Side-chain swaps in a nanobody against a SnoaL-like protein

The target is a SnoaL-like protein from Nocardia, or possibly one domain of it. Its site is largely helical, with neighboring loops and strands, and mixes small nonpolar side chains with charged ones.

Target sequence: MGQQHMSKTSEVDEIAAASMAVVDRHIAAMSTRDIDTIAADYSEDTVIITTLAPEPLIGKAAMKAFLATLMAAGAQELDTAAAPTFTRKEAVGEYVYLAFDLGNGRTATETYHIENDRVVFETATF

The binder is a 122-residue nanobody that starts as: DVQLVESGGGLVQPGGSLRLSCAASGRMWRMKLVGWFRQAPGKEREFIGAISWFVDNGYYALSEKGRFTISRDNSKNTLYLQMNSLRPEDTAVYYCAAYAALGSRMSYHKYWGQGTLVTVSS

Predicted starting complex, target first:
């Protein structure tokens, strides 16, 4: 490798910048309400654990099927996630943490694990 | 492909401010991220921060949070670094970079400028 050496702190911060870029792209994708566009941000073997589902969603196909059911039901959580009012938005290395208001005094949280420009794990509480 | 040219470096007193520019030519709309690095004499290159070319949001290294701001003007194809409350330890060559790919963890494809020198001294 002919690359310039960087400190471990700089490497972690650069990774965090890349991780945040993926999450920013994903927030914009949520506003499209297009399942294929939203799903493009996830790896094929992604795992999602969310209070909106009774069981973990394992794999992109399971995630897409679940999004379809939420959209058909008119779930308001999708509307909030597409236009969030953030109270926290932070990245450390490959991990991104979001907190945003749902209204009525409730707060949603999401944590993303990003690898290779894709979400490989997500946990969300609504 | 993009070409990047930094400008705006120079001598500034401690506590002062300076705005660096990075003029880009080429296909900036294809870049995943754009950002700033610096390298002080005898030290490793240091990441400062980066922003998306299309989303008004940026990430900054914790040590520089609050003093440095990255912005862009898409109509001028230019990236900026605003530096406030400058200290002698900020003396370095400052580089802009554009990321063509965000691949596996440490495997970023980047285009680099040639750098601009900032000297913070009485």
């Amino acid at each position: 490798m002919g690359q310039q050496h960087m400190s471990k702190t700089s490497e972690v911060d650069e990774i965090a910048a890349a991780s945040m870029a993926v999450v920013d792209r994903h927030i914009a994708a949520m506003s499209t309400r297009d399942i294929d566009t939203i799903a493009a941000d996830y790896s094929e073997d992604t795992v999602i654990i969310t209070t909106l589902a009774p069981e973990p969603l394992i794999g992109k196909a399971a995630m897409k099927a679940f999004l379809a059911t939420l959209m058909a039901a008119g779930a308001q959580e999708l509307d909030t996630a597409a236009a969030p009012t953030f109270t926290r938005k932070e990245a450390v290395g490959e991990y991104v943490y979001l907190a945003f208001d749902l209204g009525n005094g409730r707060t949603a949280t999401e944590t993303y694990h990003i690898e290779n420009d894709r979400v490989v794990f997500e946990t969300a509480t609504f | 492909d993009v070409q990047l040219v930094e400008s705006g470096g120079g001598l500034v007193q401690p506590g002062g401010s300076l705005r660096l520019s990075c003029a880009a030519s080429g296909r900036m709309w294809r870049m995943k991220l754009v950002g700033w690095f610096r390298q002080a004499p005898g030290k490793e290159r240091e990441f400062i921060g980066a922003i998306s070319w299309f989303v008004d949001n940026g990430y900054y290294a914790l040590s520089e949070k609050g003093r440095f701001t990255i912005s862009r003007d898409n109509s001028k194809n230019t990236l900026y670094l605003q530096m406030n409350s400058l200290r002698p330890e900020d003396t370095a060559v400052y580089y802009c970079a554009a990321y063509a790919a965000l691949g596996s963890r440490m495997s970023y494809h980047k285009y680099w400028g040639q750098g601009t020198l900032v000297t913070v001294s009485s």

All structures and binding outcomes here are computed rather than measured. Numbering runs sequentially along each chain, not by an antibody scheme, and residues belong to the binder unless marked as the target's. Each variant is made from and compared with the incumbent, the best design so far.

In what direction, if any, would Y59G with L102R move predicted binding?

Result: Sharply downward. In the starting design, Y59 in the CDR2 loop rests on target A16, A17 and A91, and L102 in CDR3 on target A18. The variant cannot be placed reliably. Removing a ring or bringing charge to these alanines could each be responsible.

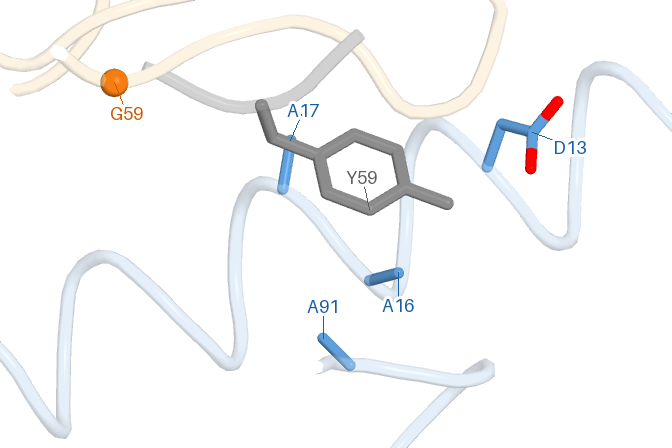
Y59G is overlaid on the earlier pose near target D13, A16, A17 and A91, with the old side chain gray, the new one orange and target residues blue. These views use one predicted model apiece and draw its polar contacts as dashes; some don't hold up in repeat predictions, and the text doesn't count them.

Does L102I with K110F sacrifice predicted binding strength?

Result: Yes, a great deal. L102 touches target A18 and K110 in CDR3 forms a salt bridge with target E14, but the variant has no dependable pose. Phenylalanine cannot pair with an acid, a plausible cause, though L102I may contribute.

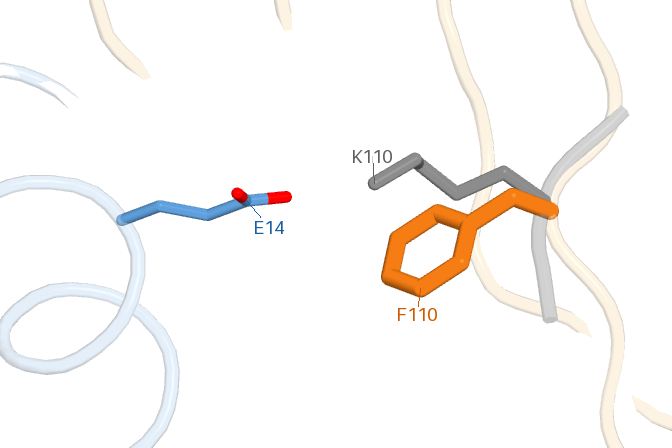
K110F is overlaid on the earlier pose beside target E14.

True or false: R105L with M106E would cost the binder some predicted binding.

Result: True, much is lost. Neither CDR3 residue has a lasting target contact beforehand, and no clear pose emerges afterward, so contacts offer no explanation. The shift toward negative charge may suit this acidic surface poorly.

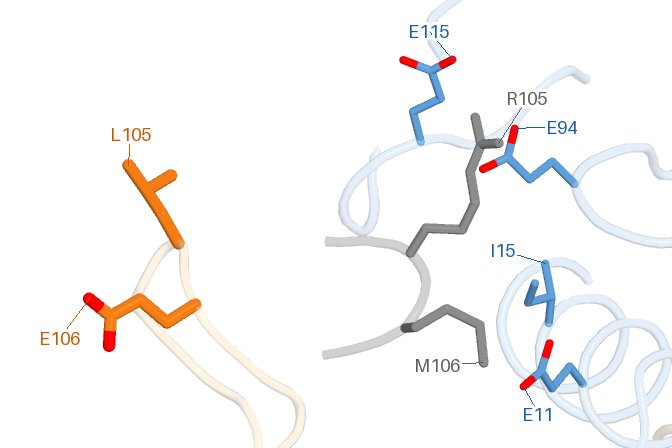
R105L and M106E are overlaid on the earlier pose near target E11, I15, E94 and E115.

What happens to binding when the binder carries Y59R and L102V?

Result: Predicted binding deteriorates severely. The original residues cover target A16, A17, A18 and A91, while their replacements cannot be located with confidence. Arginine may be too polar for this patch, or valine too short.

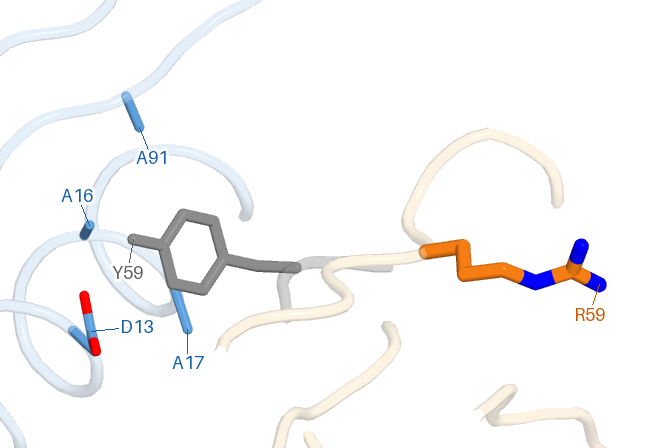
Y59R is overlaid on the earlier pose near target D13, A16, A17 and A91.

Will Y99N let the binder engage the target more strongly?

Result: No, far less strongly, by prediction. Y99 in CDR3 both lies against target E14 and hydrogen-bonds to it, and the variant finds no convincing fit. Asparagine is polar too, but probably lacks the necessary reach and surface.

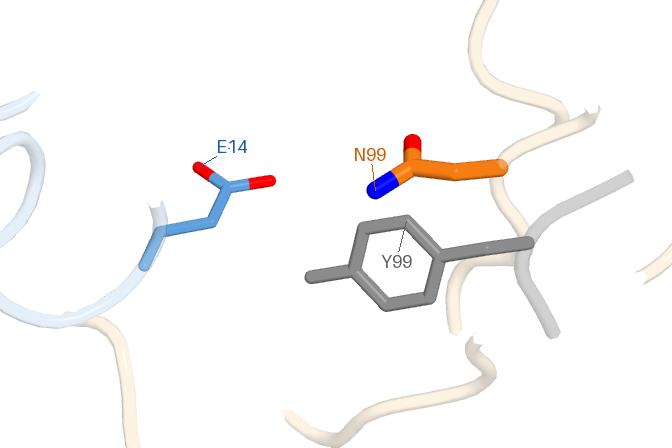
Y99N is shown with target E14.

Is the Y59F variant likely to gain or lose affinity?

Result: It is predicted to lose a great deal. Phenylalanine keeps the ring that covers target A16, A17 and A91, yet the pose becomes uncertain. The hydroxyl appears to matter, although the starting contacts do not show why.

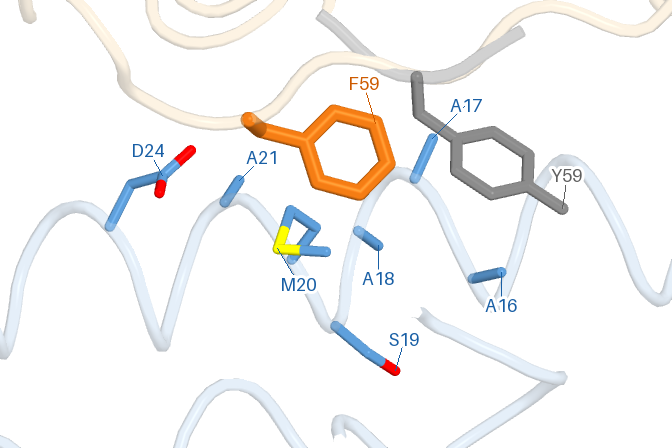
Y59F is overlaid on the earlier pose near target A16, A17, M20, A21 and D24.

In what direction, if any, would Y108S move predicted binding?

Result: Upward. Y108 in CDR3 leans on target E14 and A18. Serine makes no lasting contact, and M106 settles against those residues instead. Removing the bulky ring may let the loop sit more comfortably. Y108S is carried forward.

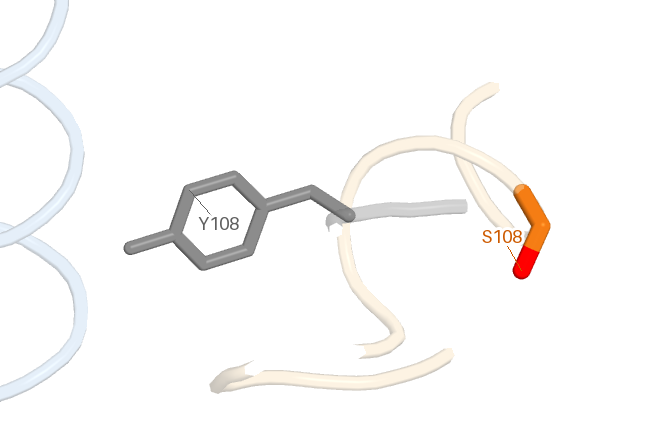
Y108S is shown with the old binder overlaid on the new pose and no target residue close enough to draw.

Does N57G with G103P sacrifice predicted binding strength?

Result: No, it improves greatly. Position 57 in CDR2 only grazes target D24 and K89 before and after, but the G58 backbone now hydrogen-bonds to target D24. Where G103 skims target N116 and D117, proline nestles against target E14 and A18. R105 gains a salt bridge to target E94 and R45 meets target M6, while S104 loses hydrogen bonding to target N116 and M106 leaves target E14.

Glycine may let CDR2 bend closer, and proline may steady CDR3, but this variant cannot separate the effects. Both swaps join the incumbent.

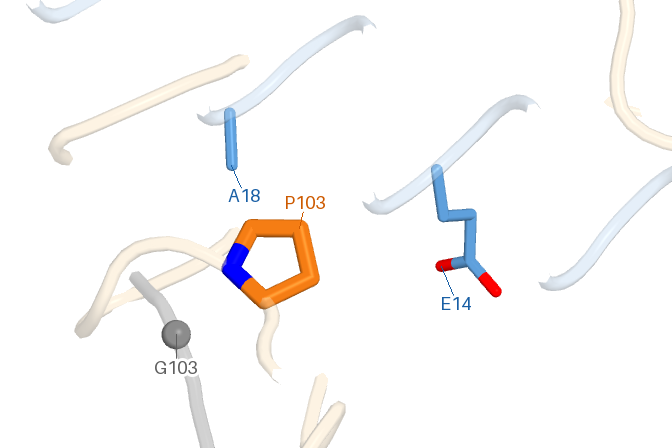
G103P is shown near target E14 and A18, with the old binder overlaid on the new pose.

True or false: P103G with K110R would cost the binder some predicted binding.

Result: False; it is roughly retained. Glycine gives up proline's packing and only brushes target A18 and N116, while arginine keeps the bridge to target E14. The R105 bridge to target E94 and the R45 contact with target M6 disappear. In possible compensation, S104 bonds to target N116 and K32 pairs with target D117, albeit near the like charge of target R25. Proline seems dispensable here, hinting that N57G matters more. The incumbent stays.

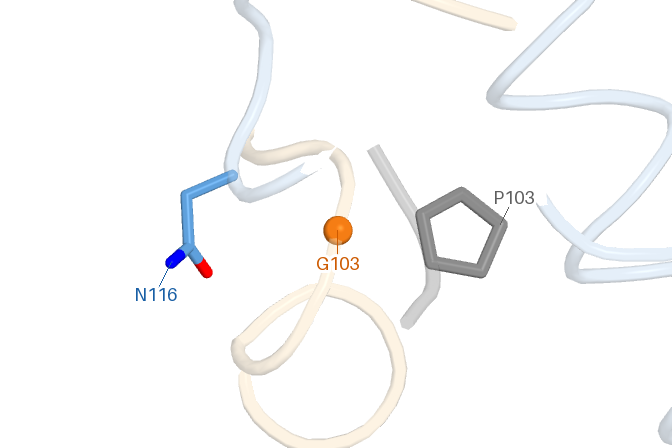
P103G is shown near target N116, with the old binder overlaid on the new pose.

What happens to binding when the binder carries S52R and R105L?

Result: Predicted binding falls steeply. S52 in CDR2 lightly touches target A21 and R105 pairs with target E94, but the variant has no trustworthy placement. Crowding at 52, the missing charge at 105, or both could explain it.

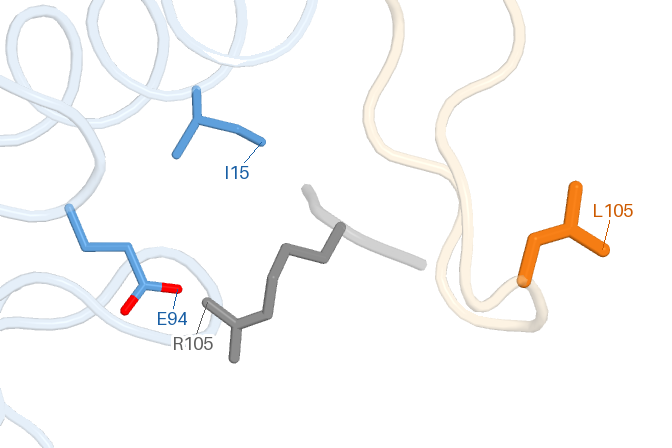
R105L is overlaid on the earlier pose near target I15 and E94.

Will S104F let the binder engage the target more strongly?

Result: No, modelled binding is far weaker. S104 in CDR3 just reaches target I15, whereas phenylalanine finds no steady partner. P103 also comes off target E14 and A18, and R105 parts from target E94, suggesting that the ring displaces the loop.

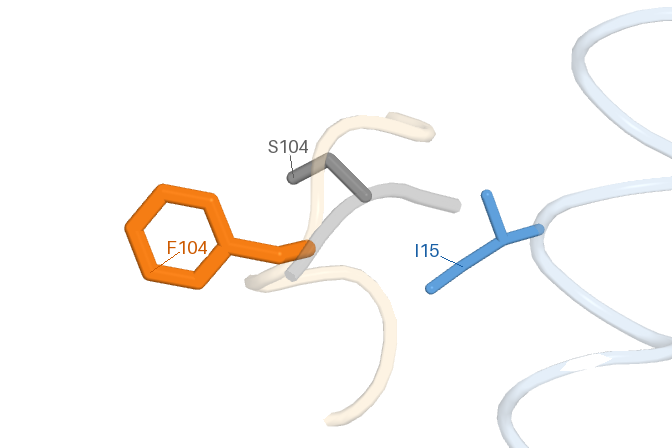
S104F is shown with target I15.

Is the L102M variant likely to gain or lose affinity?

Result: Likely neither; computed affinity holds. Methionine covers target A18 and D117 as leucine does, so a similarly sized nonpolar chain seems acceptable. The backbone hydrogen bond from R45 to target H5 is lost without evident cost. The incumbent keeps leucine.

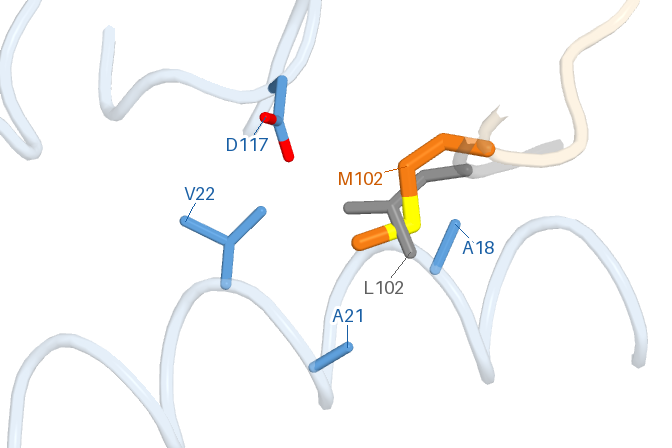
L102M is shown with target A18, A21, V22 and D117.

In what direction, if any, would D56G move predicted binding?

Result: Downward. Either residue at this CDR2 position only skims target D24, and W112 gains contact with target M1, so the contacts do not explain the decline. A glycine next to G57 and G58 may leave the loop too flexible.

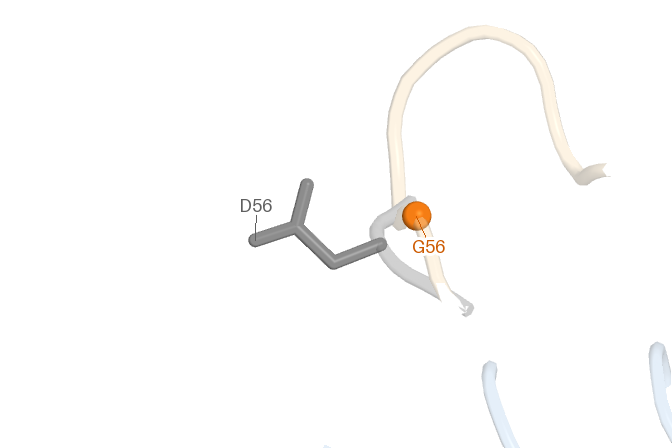
D56G is shown with no target residue close enough to draw.

Does K110R alone sacrifice predicted binding strength?

Result: No, it is essentially preserved. Arginine bridges to target E14 just as lysine does, suggesting that positive charge matters more than exact shape. The incumbent keeps lysine.

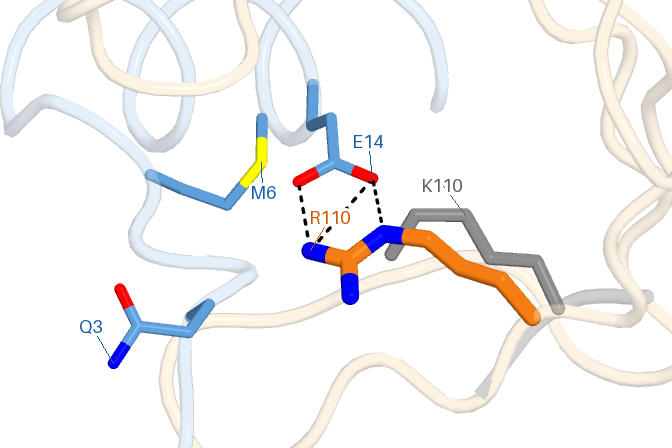
K110R is shown with target Q3, M6 and E14.

True or false: G57I with S104L would cost the binder some predicted binding.

Result: True, and the loss is large. Isoleucine presses on target D24, which glycine only grazes, and leucine loses serine's light touch on target I15. Hydrogen bonds from G58 to target D24 and from Y59 to target D13 vanish, as does E44 packing against target S7. L33 gains target A18, and K32 pairs with target D117 while nearing target R25, but these additions apparently fail to compensate. Either swap could be disturbing the fit.

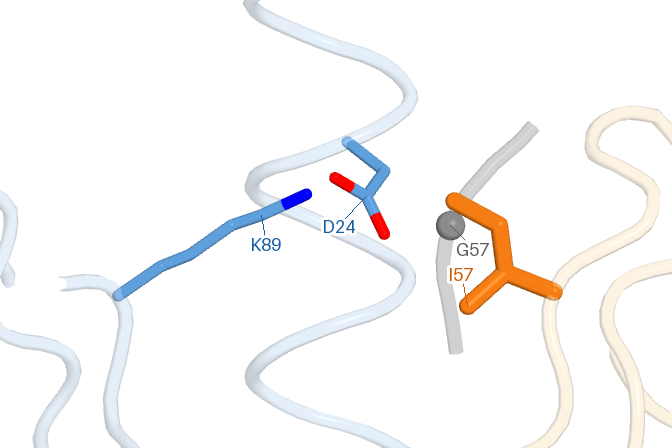
G57I is shown with target D24 and K89.

What happens to binding when the binder carries S104V and K110N?

Result: It is expected to deteriorate greatly. Valine brushes target I15 much as serine does, but asparagine loses lysine's salt bridge to target E14. The missing charge is the more visible explanation, though valine may also strain the loop.

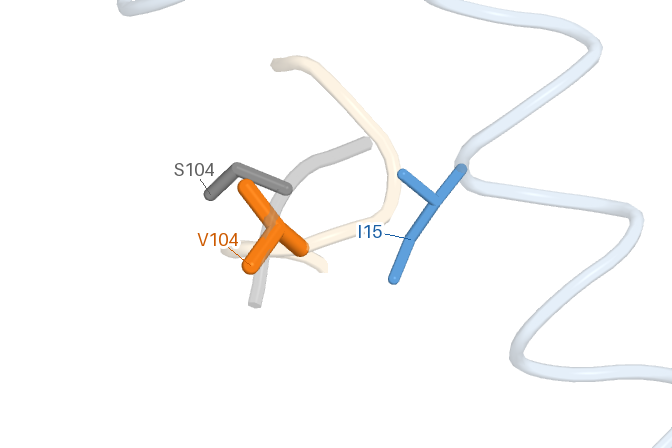
S104V is shown with target I15.

Will G57V with S104D let the binder engage the target more strongly?

Result: No, predicted engagement is much weaker. G57 sits at the edge of target D24 and K89, and S104 beside target I15, but the variant's position is unresolved. Valine may hinder the CDR2 turn, or aspartate may be unwelcome near an acidic surface.

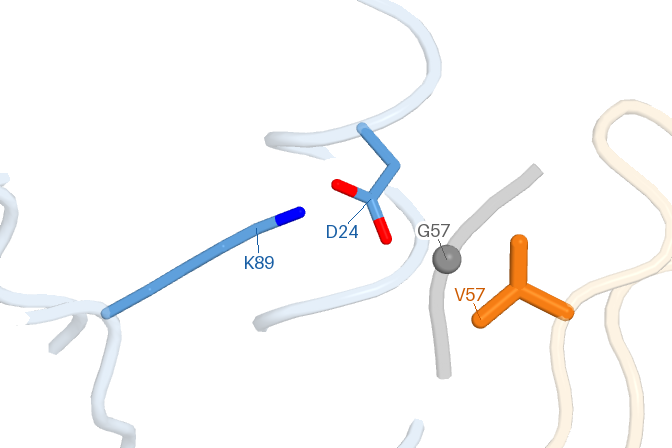
G57V is shown with target D24 and K89.

Is the G57F variant likely to gain or lose affinity?

Result: A large loss is predicted. Unlike glycine, the ring lies firmly against target M20, A21 and D24. However, L33 leaves target A17, and both V55 packing and the G58 hydrogen bond to target D24 disappear. The added bulk seems to displace more useful contacts.

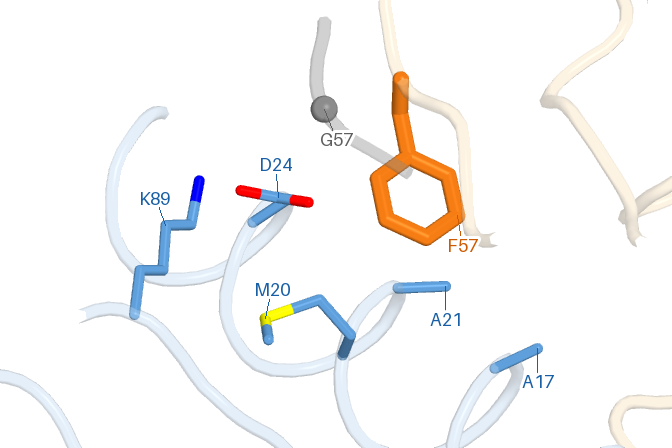
G57F is shown with target A17, M20, A21, D24 and K89.

The best design overall carries N57G, G103P and Y108S. It has a confidently modelled interface and is predicted to bind far better than the start.

Final sequence: DVQLVESGGGLVQPGGSLRLSCAASGRMWRMKLVGWFRQAPGKEREFIGAISWFVDGGYYALSEKGRFTISRDNSKNTLYLQMNSLRPEDTAVYYCAAYAALPSRMSSHKYWGQGTLVTVSS

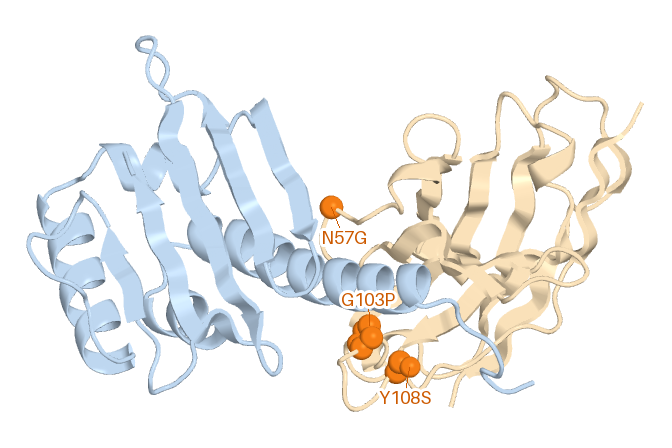
The final complex shows the target in pale blue and the binder in pale orange, with side chains that differ from the start as orange spheres.

The predictions favor a binder that covers the target's helical alanines and gives the surrounding acids polar partners. Target E14 is central, calling for tyrosine at 99 and lysine or arginine at 110. Position 59 favors tyrosine, which covers target A16, A17 and A91 and, in the final design, hydrogen-bonds to target D13. Leucine or methionine at 102 suits target A18, and R105 pairs with target E94. Framework residues F37, E44, R45 and F47 hold the target's stretch from H5 to A17, although no swap tests them.

Elsewhere, the predictions favor small residues: glycine at 57, beside the backbone bond from G58 to target D24, and serine at 104 and 108. Proline fits at 103 but appears optional, and aspartate is preferred to glycine at 56. They disfavor bulk at 57 or 104, trimming Y59 or Y99, and probably removing positive charge at 105 or 110, though those removals are tested only alongside other swaps.